An arginine sat on a strand in the middle of the site, with two glutamates nearby and a proline-bearing loop to one side. It belonged to the target, a cupin type-2 domain-containing protein from Pseudomonadota.

The target sequence was: MNRFTQFTAAAASLLLATAVQAQAPAPKFDAKGIARTETVRSAFDAEREAIQVRVDFKPGASFPLHSHPGAEIAYVLSGSIEYVLEGKTVRLQAGESLFIPAGARHSATNVGAEVCSELATYVVDKNQPIVILAK

The starting binder was an antibody Fv, with these heavy and light variable domains: VH: EVQLVQSGAEVKKPGSSVKVSCKASGYTFTSYTAHWVRQAPGQGLEWIGEIFFSNGITKYNQKFKDRATLTVDKSTSTAYMELSSLRSEDTAVYYCARLSLEGIYYVFAVWGQGTLVTVSS VL: DIQMTQSPSSVSASVGDRVTITCKASQSINENLAWYQQKPGKSPKLLIYKADSLQSGVPSRFSDSGSGTDFTLTISSLQPEDFATYFCQQTMKRPLTFGGGTKVEIK

A model of the two together, with the target as the first chain:
Amino acid sequence: MNRFTQFTAAAASLLLATAVQAQAPAPKFDAKGIARTETVRSAFDAEREAIQVRVDFKPGASFPLHSHPGAEIAYVLSGSIEYVLEGKTVRLQAGESLFIPAGARHSATNVGAEVCSELATYVVDKNQPIVILAK
Amino acid sequence: EVQLVQSGAEVKKPGSSVKVSCKASGYTFTSYTAHWVRQAPGQGLEWIGEIFFSNGITKYNQKFKDRATLTVDKSTSTAYMELSSLRSEDTAVYYCARLSLEGIYYVFAVWGQGTLVTVSS
Amino acid sequence: DIQMTQSPSSVSASVGDRVTITCKASQSINENLAWYQQKPGKSPKLLIYKADSLQSGVPSRFSDSGSGTDFTLTISSLQPEDFATYFCQQTMKRPLTFGGGTKVEIK
């Protein structure tokens, strides 16, 4: 009776995959309460990069007015983010997106009570800084 | 935690080639761009070029574009720099480095230990 | 290409001295400058970069200033472990270029 159980148990117990999942790095907040974590970086073509960054904001944290040498797609991962894009205020919740044209001046603020996060995807000229601060 | 480990020192004759390796450990492969920088004895640092692990696309300093070849082997997480038609002025320590974003700025936060290449007749 | 001119090429100083190193870009790089420390026989180590961000573990006696073309690294009170060569680097455009270095030596 035990010999048949041993065959079944031996065949069933060879799950060699440990559940080692890749985990996103813990955010490293700066003094202004903003953390930027690069998640993807690749050549888009000979002159441009595709870059993806998770940006985490402590409550009330604000990223100053800036632009990029290419387009950005911002997707809100969690919480509520208020963008000012070319002088117009846009408030987004988790699951919503904003297209930011190349060179468009914008800022972002966590207007919620908890840490919020966005996933920013850039296609930018690799021969310029990804962020060009205003003034 | 992230380390770049380079191949050992090499002594070469003028006119030959050298291939230096740089193995990455402790980091995810897909976010890695390998850069190569050299330092001649008692001198400053000179950027040779870059390669993306994800798709093998390169960009070279114009000074080196005719003699330098950058490649990657994704299966071993290893970047390679080959320099051909060696001259005595190519004697230098060759570094690999990872370019990354810290905040909004690109920096070389991780460097290999360096590989001395000596070119002598 | 953006040329980086660094001065002085060397400085002799005593422990406790204030040391100032300057770096000049041939064209504006806005704030896209990083500083590296290199000890003999070692690879360069990221020290400080613009936007009020010290690399983790870098002492507060290190500071940088400047924008556009003129940049300064300051060591407010030199310590024995600070005797090294320092390099600036522009990160604005390819080819990436470095200053010629400043060797800080014991007086």
């Amino acid at each position: 009776m035990n010999r048949f159980t041993q065959f079944t148990a031996a065949a069933a117990s060879l799950l060699l995959a440990t559940a080692v999942q890749a985990q996103a790095p813990a955010p490293k907040f700066d003094a202004k309460g903003i953390a930027r974590t690069e998640t993807v970086r690749s050549a888009f073509d000979a002159e441009r990069e595709a870059i993806q960054v998770r940006v985490d904001f402590k409550p009330g944290a604000s990223f100053p007015l800036h632009s990029h040498p290419g387009a950005e797609i911002a997707y809100v991962l969690s919480g509520s983010i208020e963008y000012v894009l070319e002088g117009k205020t846009v408030r987004l919740q988790a699951g919503e997106s904003l297209f930011i044209p190349a060179g468009a001046r914008h800022s972002a603020t966590n207007v919620g009570a908890e840490v919020c996060s966005e996933l920013a995807t850039y296609v930018v000229d690799k021969n310029q800084p990804i962020v060009i601060l205003a003034k | 935690e992230v380390q770049l480990v380079q191949s050992g020192a090499e002594v070469k004759k003028p006119g030959s080639s050298v291939k230096v390796s740089c193995k990455a450990s402790g980091y995810t492969f897909t976010s890695y761009t390998a850069h190569w920088v050299r330092q001649a004895p008692g001198q400053g640092l000179e950027w040779i070029g870059e390669i993306f692990f994800s798709n093998g696309i390169t960009k070279y300093n114009q000074k080196f574009k005719d003699r330098a070849t950058l490649t990657v082997d994704k299966s071993t997480s290893t970047a390679y720099m080959e320099l051909s038609s060696l001259r005595s002025e190519d004697t230098a320590v060759y570094y690999c480095a990872r370019l990354s974003l810290e905040g909004i700025y690109y920096v070389f936060a991780v460097w290999g230990q360096g590989t001395l290449v000596t070119v002598s007749s | 290409d953006i040329q980086m001119t660094q001065s002085p090429s060397s400085v002799s100083a005593s422990v406790g001295d204030r040391v100032t190193i300057t770096c000049k870009a041939s064209q504006s790089i806005n704030e896209n400058l990083a500083w590296y420390q290199q000890k003999p026989g070692k690879s360069p180590k990221l020290l400080i970069y613009k936007a009020d961000s010290l690399q983790s573990g870098v002492p507060s006696r290190f500071s940088d200033s400047g924008s556009g073309t003129d940049f300064t690294l300051t060591i407010s009170s030199l310590q024995p472990e600070d005797f090294a060569t320092y390099f600036c680097q522009q990160t604005m455009k390819r080819p990436l270029t470095f200053g010629g270095g400043t060797k800080v030596e014991i007086k």

Nothing was measured in a laboratory, so every structure and outcome here was a prediction. Numbering ran sequentially along each chain, not by an antibody scheme. Each variant was made from the template, meaning the best design so far.

Heavy F52Y, in CDR-H2, came out far ahead of the starting design in the prediction. The model could not place the starting antibody reliably, but heavy Tyr52 settled against target Arg41, Ser42, Ala43 and Glu49 and hydrogen-bonded to Glu49. Tyrosine adds only a hydroxyl to phenylalanine, so pairing that group with the carboxylate probably helped locate the ring. This variant became the template.

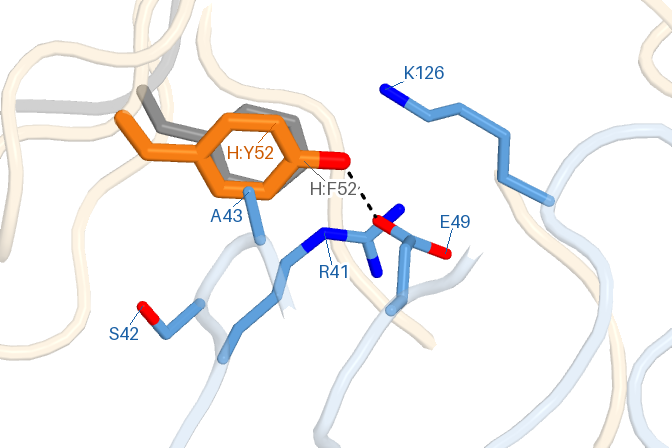
Heavy F52Y is shown near target Arg41, Ser42, Ala43 and Glu49, with the old side chain gray, the new one orange and target residues blue. Each close-up shows one of several predicted models, with close polar atoms joined by dashes; the text follows the consensus of the predictions, so the two can differ.

Heavy G103Q, in CDR-H3, underperformed in silico and was dropped. The glycine's backbone had hydrogen-bonded to target Arg36, whereas glutamine lost that bond and only grazed target Arg41. Neighboring contacts rearranged, with heavy Ile104 replacing heavy Leu101 against target Ile130. Glycine may have allowed a loop shape that suited glutamine less well.

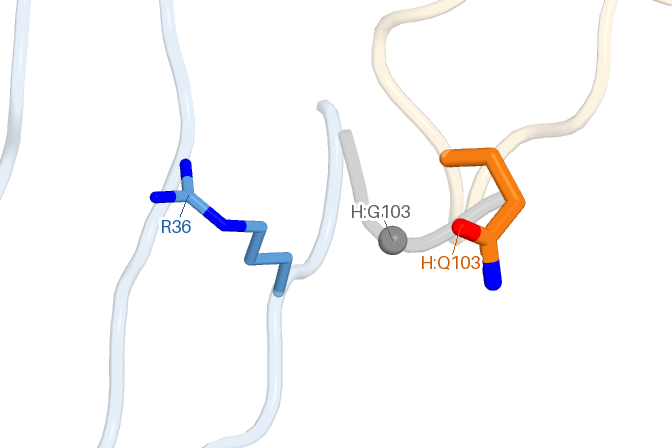
Heavy G103Q is shown beside target Arg36.

The combination heavy I57S/L101F/Y106R was less likely to bind, by the model, and was not kept. Heavy Tyr106 had rested on target Arg41, Ile51 and Ile130 and hydrogen-bonded to Glu49. Arginine instead formed a salt bridge with target Glu49 and bonded to the backbone of Lys126 and Gln128. However, the antibody shifted, heavy Ser57 kept little of isoleucine's contact with target Ala43, and heavy position 101 moved from target Ile130 to Pro25. Attractive new bonds did not ensure a gain, though no single mutation could be blamed.

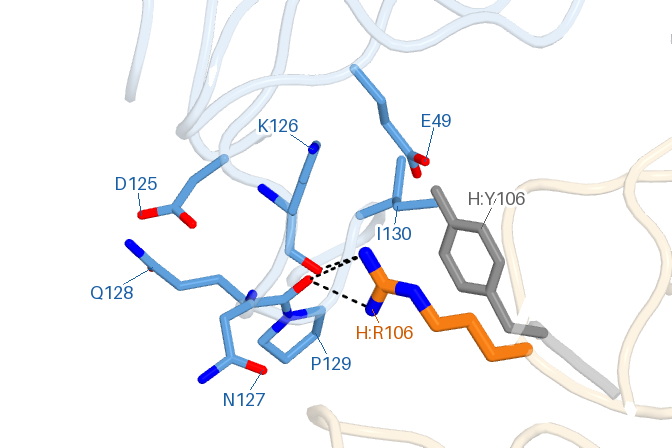
Heavy Y106R is shown with target Glu49 and the stretch from Asp125 to Ile130.

With heavy Y52S/E102D/Y106P, the design fell far behind in the prediction and was discarded. It had no dependable placement from which to read contacts. Heavy Glu102 had lacked a stable partner, but both tyrosines had lain against target Arg41 and bonded to Glu49. Losing both rings, or constraining CDR-H3 with proline, could have been responsible.

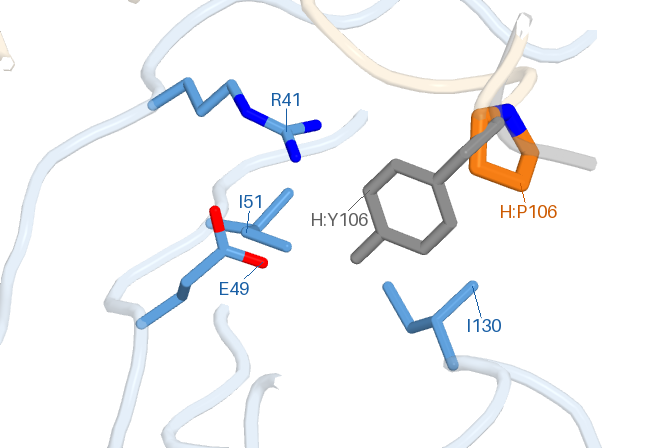
Heavy Y106P is overlaid on the template's pose near target Arg41, Glu49, Ile51 and Ile130.

Heavy T33A/N55L/I104E was predicted to be harmful, so the template stood. Heavy Ile104 had nestled against target Arg36, Phe63, Val131 and Leu133, a largely hydrophobic patch. Glutamate retained only target Phe63 and Val131 and brought its negative charge close to target Asp30. Heavy Leu55 lost asparagine's hydrogen bonds to target Ser42 and the Ala43 backbone, while heavy Ala33 gave up a faint contact with target Arg41. Repulsion and lost bonds were both plausible costs.

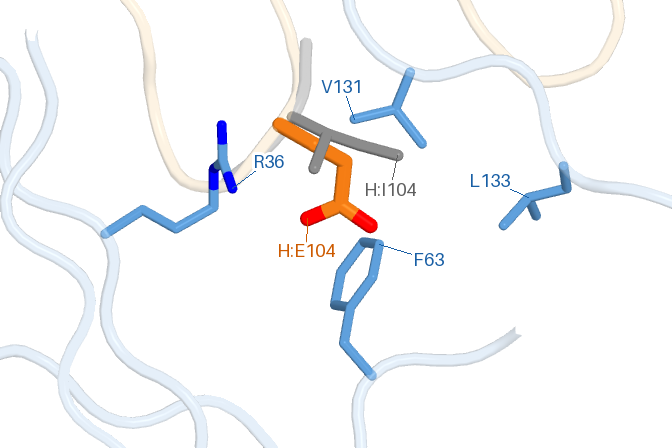
Heavy I104E is shown among target Arg36, Phe63, Val131 and Leu133.

Light M92Y, in CDR-L3, was predicted to be harmless but no improvement, and it was not adopted. Methionine and tyrosine both leaned on target Pro129, suggesting that this contact accepted side chains of different shapes.

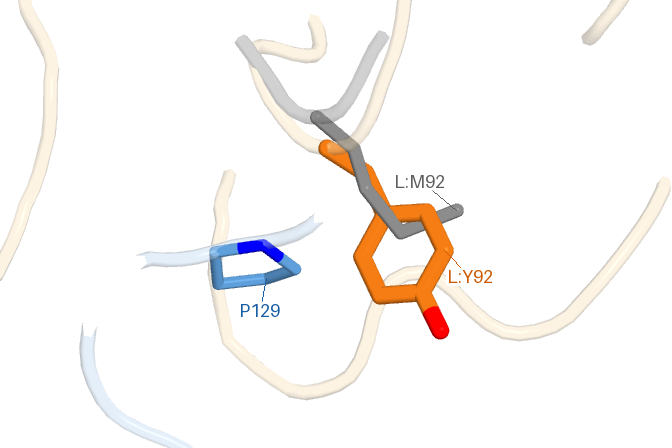
Light M92Y is shown next to target Pro129.

Heavy Y106M came out about level in the prediction, leaving the template unchanged. Methionine merely brushed target Arg41, giving up tyrosine's packing and its bond to target Glu49. As the antibody shifted, the backbone of heavy Gly103 bonded to target Arg41 and heavy Ile104 reached target Ile130. These gains may have offset the losses, and this tyrosine appeared replaceable.

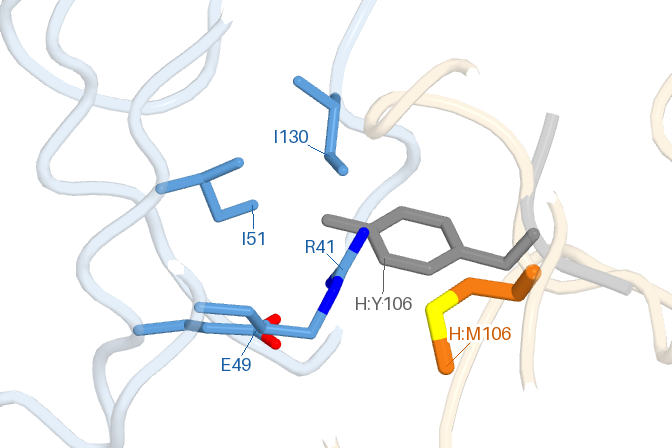
Heavy Y106M is shown with target Arg41, Glu49, Ile51 and Ile130.

Heavy S100K, in CDR-H3, outperformed the template in silico and replaced it. Serine and lysine alike made only glancing contact with target Glu38 and Arg41. A positive charge near the glutamate might have helped, but the contacts did not explain the gain.

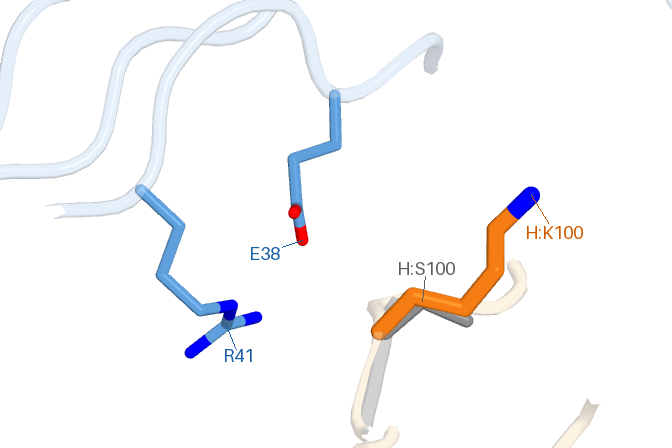
Heavy S100K is shown near target Glu38 and Arg41.

Heavy Y52L/K100H together with light M92T was far less likely to bind, by the model, and was set aside. No trustworthy complex emerged. Leucine could not supply heavy Tyr52's hydrogen bond to target Glu49, histidine largely removed the charge of heavy Lys100, and threonine shortened the light residue facing target Pro129. The earlier effect of F52Y made the tyrosine a likely suspect, although this variant did not isolate it.

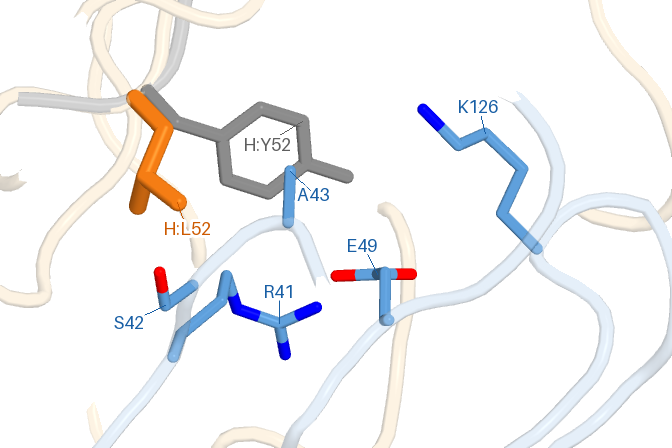
Heavy Y52L is overlaid on the template's pose near target Arg41, Ser42, Ala43 and Glu49.

Heavy S31W/Y106S together with light M92L came out ahead in the prediction, and all three mutations entered the template. Heavy Ser106 hydrogen-bonded to target Arg41, where tyrosine had offered packing. Light Leu92 kept the contact with target Pro129 and added Gln128. In CDR-H1, heavy Trp31 only skimmed target Thr39, Val40 and Arg41, as serine had. The gain came despite heavy Glu50 now lying near the like-charged target Glu49, and it could not be assigned to any one mutation.

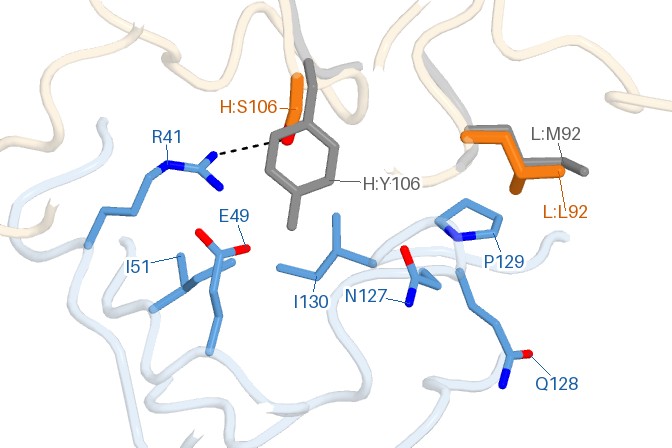
Light M92L and heavy Y106S are shown with target residues including Arg41, Glu49, Gln128 and Pro129.

Heavy L99I with light N32I/R94E underperformed badly in silico and was not carried forward. Light Arg94 had formed a salt bridge with target Glu49 and hydrogen bonds with Asn127 and the Lys126 backbone. Glutamate exchanged these for a salt bridge with target Lys126, and its light neighbors lost their hold on target Asn127 and Gln128. Heavy Ile104 also left target Phe63. Contacts at the other two mutated positions were unchanged, making the charge reversal a plausible but unproven cause.

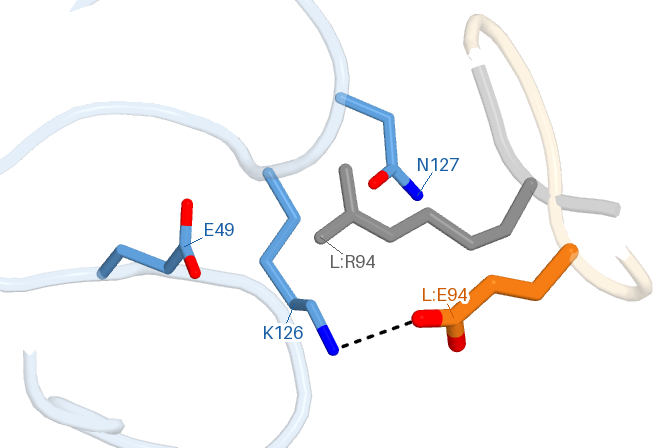
Light R94E is shown beside target Glu49, Lys126 and Asn127.

On its own, heavy L101F was predicted to be very harmful, and the template kept leucine. Phenylalanine preserved the backbone hydrogen bond to target Glu38 and the contact with Ile130, and added packing against target Glu38, Ile51 and Val53. Those contacts did not account for the result. The rigid ring may have fitted awkwardly, consistent with its displacement in the earlier triple variant.

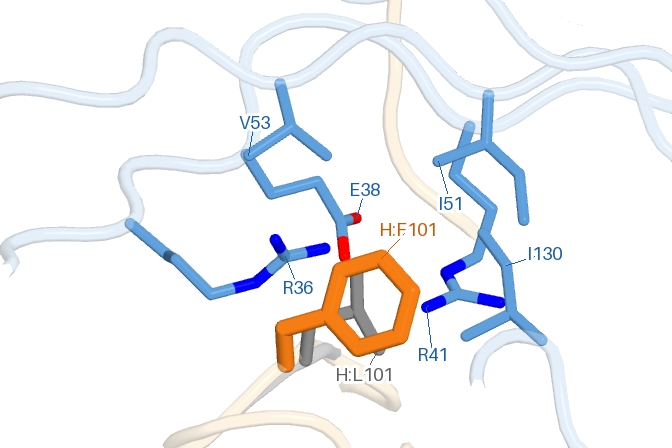
Heavy L101F is shown among target Glu38, Ile51, Val53 and Ile130.

Heavy L99R, at the base of CDR-H3, left the design far less likely to bind, by the model, and was rejected. Leucine had scarcely reached target Glu38 and Arg41, yet with arginine the antibody could no longer be placed with confidence. The leucine may have supported the loop from within.

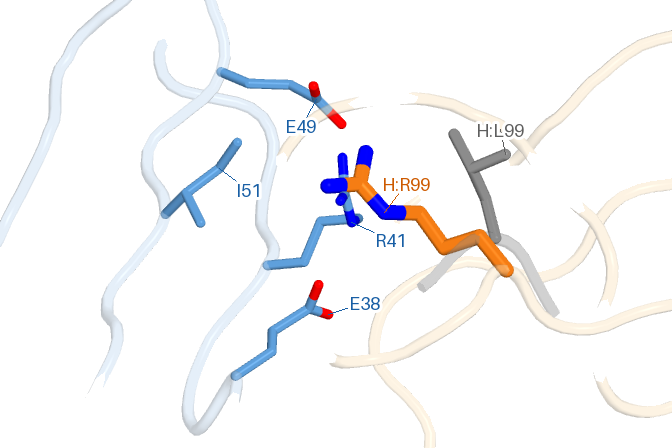
Heavy L99R is overlaid on the template's pose near target Glu38, Arg41, Glu49 and Ile51.

Heavy L99D finished far behind in the prediction and was also dropped. The complex was again too uncertain to read. Since both charges fared poorly, the loss of a hydrophobic support seemed likelier than repulsion from one target residue. Shape might have mattered too, as isoleucine had appeared only in a variant that fell far behind.

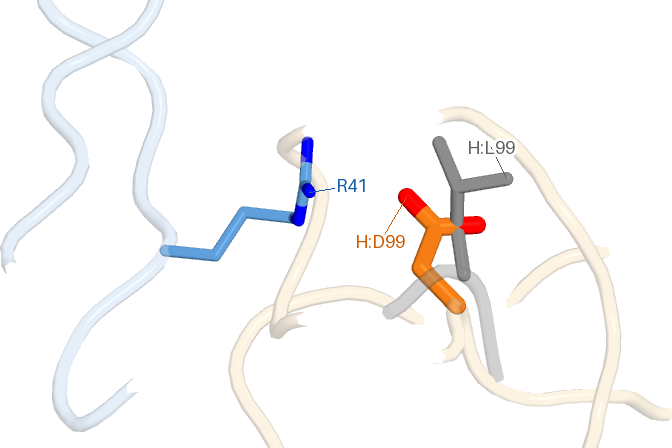
Heavy L99D is overlaid on the template's pose beside target Arg41.

Light L54R, in CDR-L2, underperformed in silico and was not retained. Leucine had rested on target Ala31, whereas arginine found no lasting partner. Elsewhere, heavy Tyr52 lost its packing against target Arg41, and light Leu92 left target Gln128. A small nonpolar surface probably suited leucine better than a long, charged side chain.

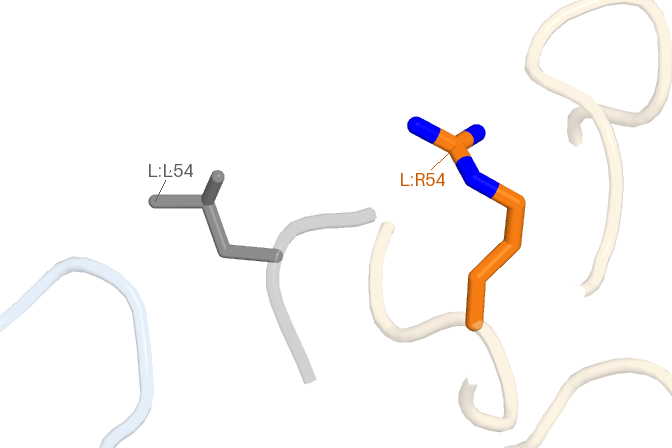
Light L54R is shown with the old binder laid onto the new pose and no target residue close enough to draw.

The best design overall carried heavy S31W/F52Y/S100K/Y106S and light M92L. It came out far ahead of the start in the prediction, with an interface modelled at moderate confidence.

Its sequence was: VH: EVQLVQSGAEVKKPGSSVKVSCKASGYTFTWYTAHWVRQAPGQGLEWIGEIYFSNGITKYNQKFKDRATLTVDKSTSTAYMELSSLRSEDTAVYYCARLKLEGIYSVFAVWGQGTLVTVSS VL: DIQMTQSPSSVSASVGDRVTITCKASQSINENLAWYQQKPGKSPKLLIYKADSLQSGVPSRFSDSGSGTDFTLTISSLQPEDFATYFCQQTLKRPLTFGGGTKVEIK

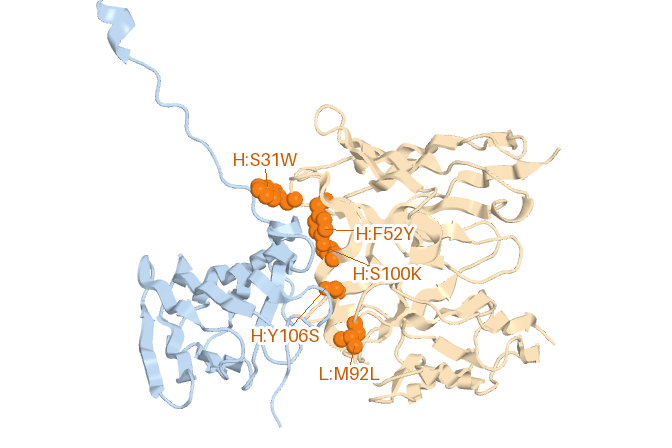
The whole final complex is shown with the target pale blue, the binder pale orange and side chains that differ from the start as orange spheres.

The predictions favored a binder that met target Arg41 and Glu49 with well-placed polar groups. The clearest preference was for tyrosine at heavy 52, whose ring lay along the strand while its hydroxyl reached Glu49. Light Arg94 supplied a positive partner for the same glutamate, heavy Asn55 bonded to the strand's backbone, and heavy Ile104 covered the hydrophobic patch around target Phe63, though these three were changed only in combinations.

In CDR-H3, the model preferred leucine at heavy 99 and 101, lysine at 100 and glycine at 103. Heavy 106 was more permissive, with serine bonding to target Arg41 in the best design. On the light chain, leucine at 54 suited target Ala31, and several sizeable uncharged side chains at 92 could cover target Pro129. The predictions argued against a charge at heavy 99, phenylalanine at heavy 101, glutamine at heavy 103 and arginine at light 54, and less certainly against acidic residues at heavy 104 or light 94.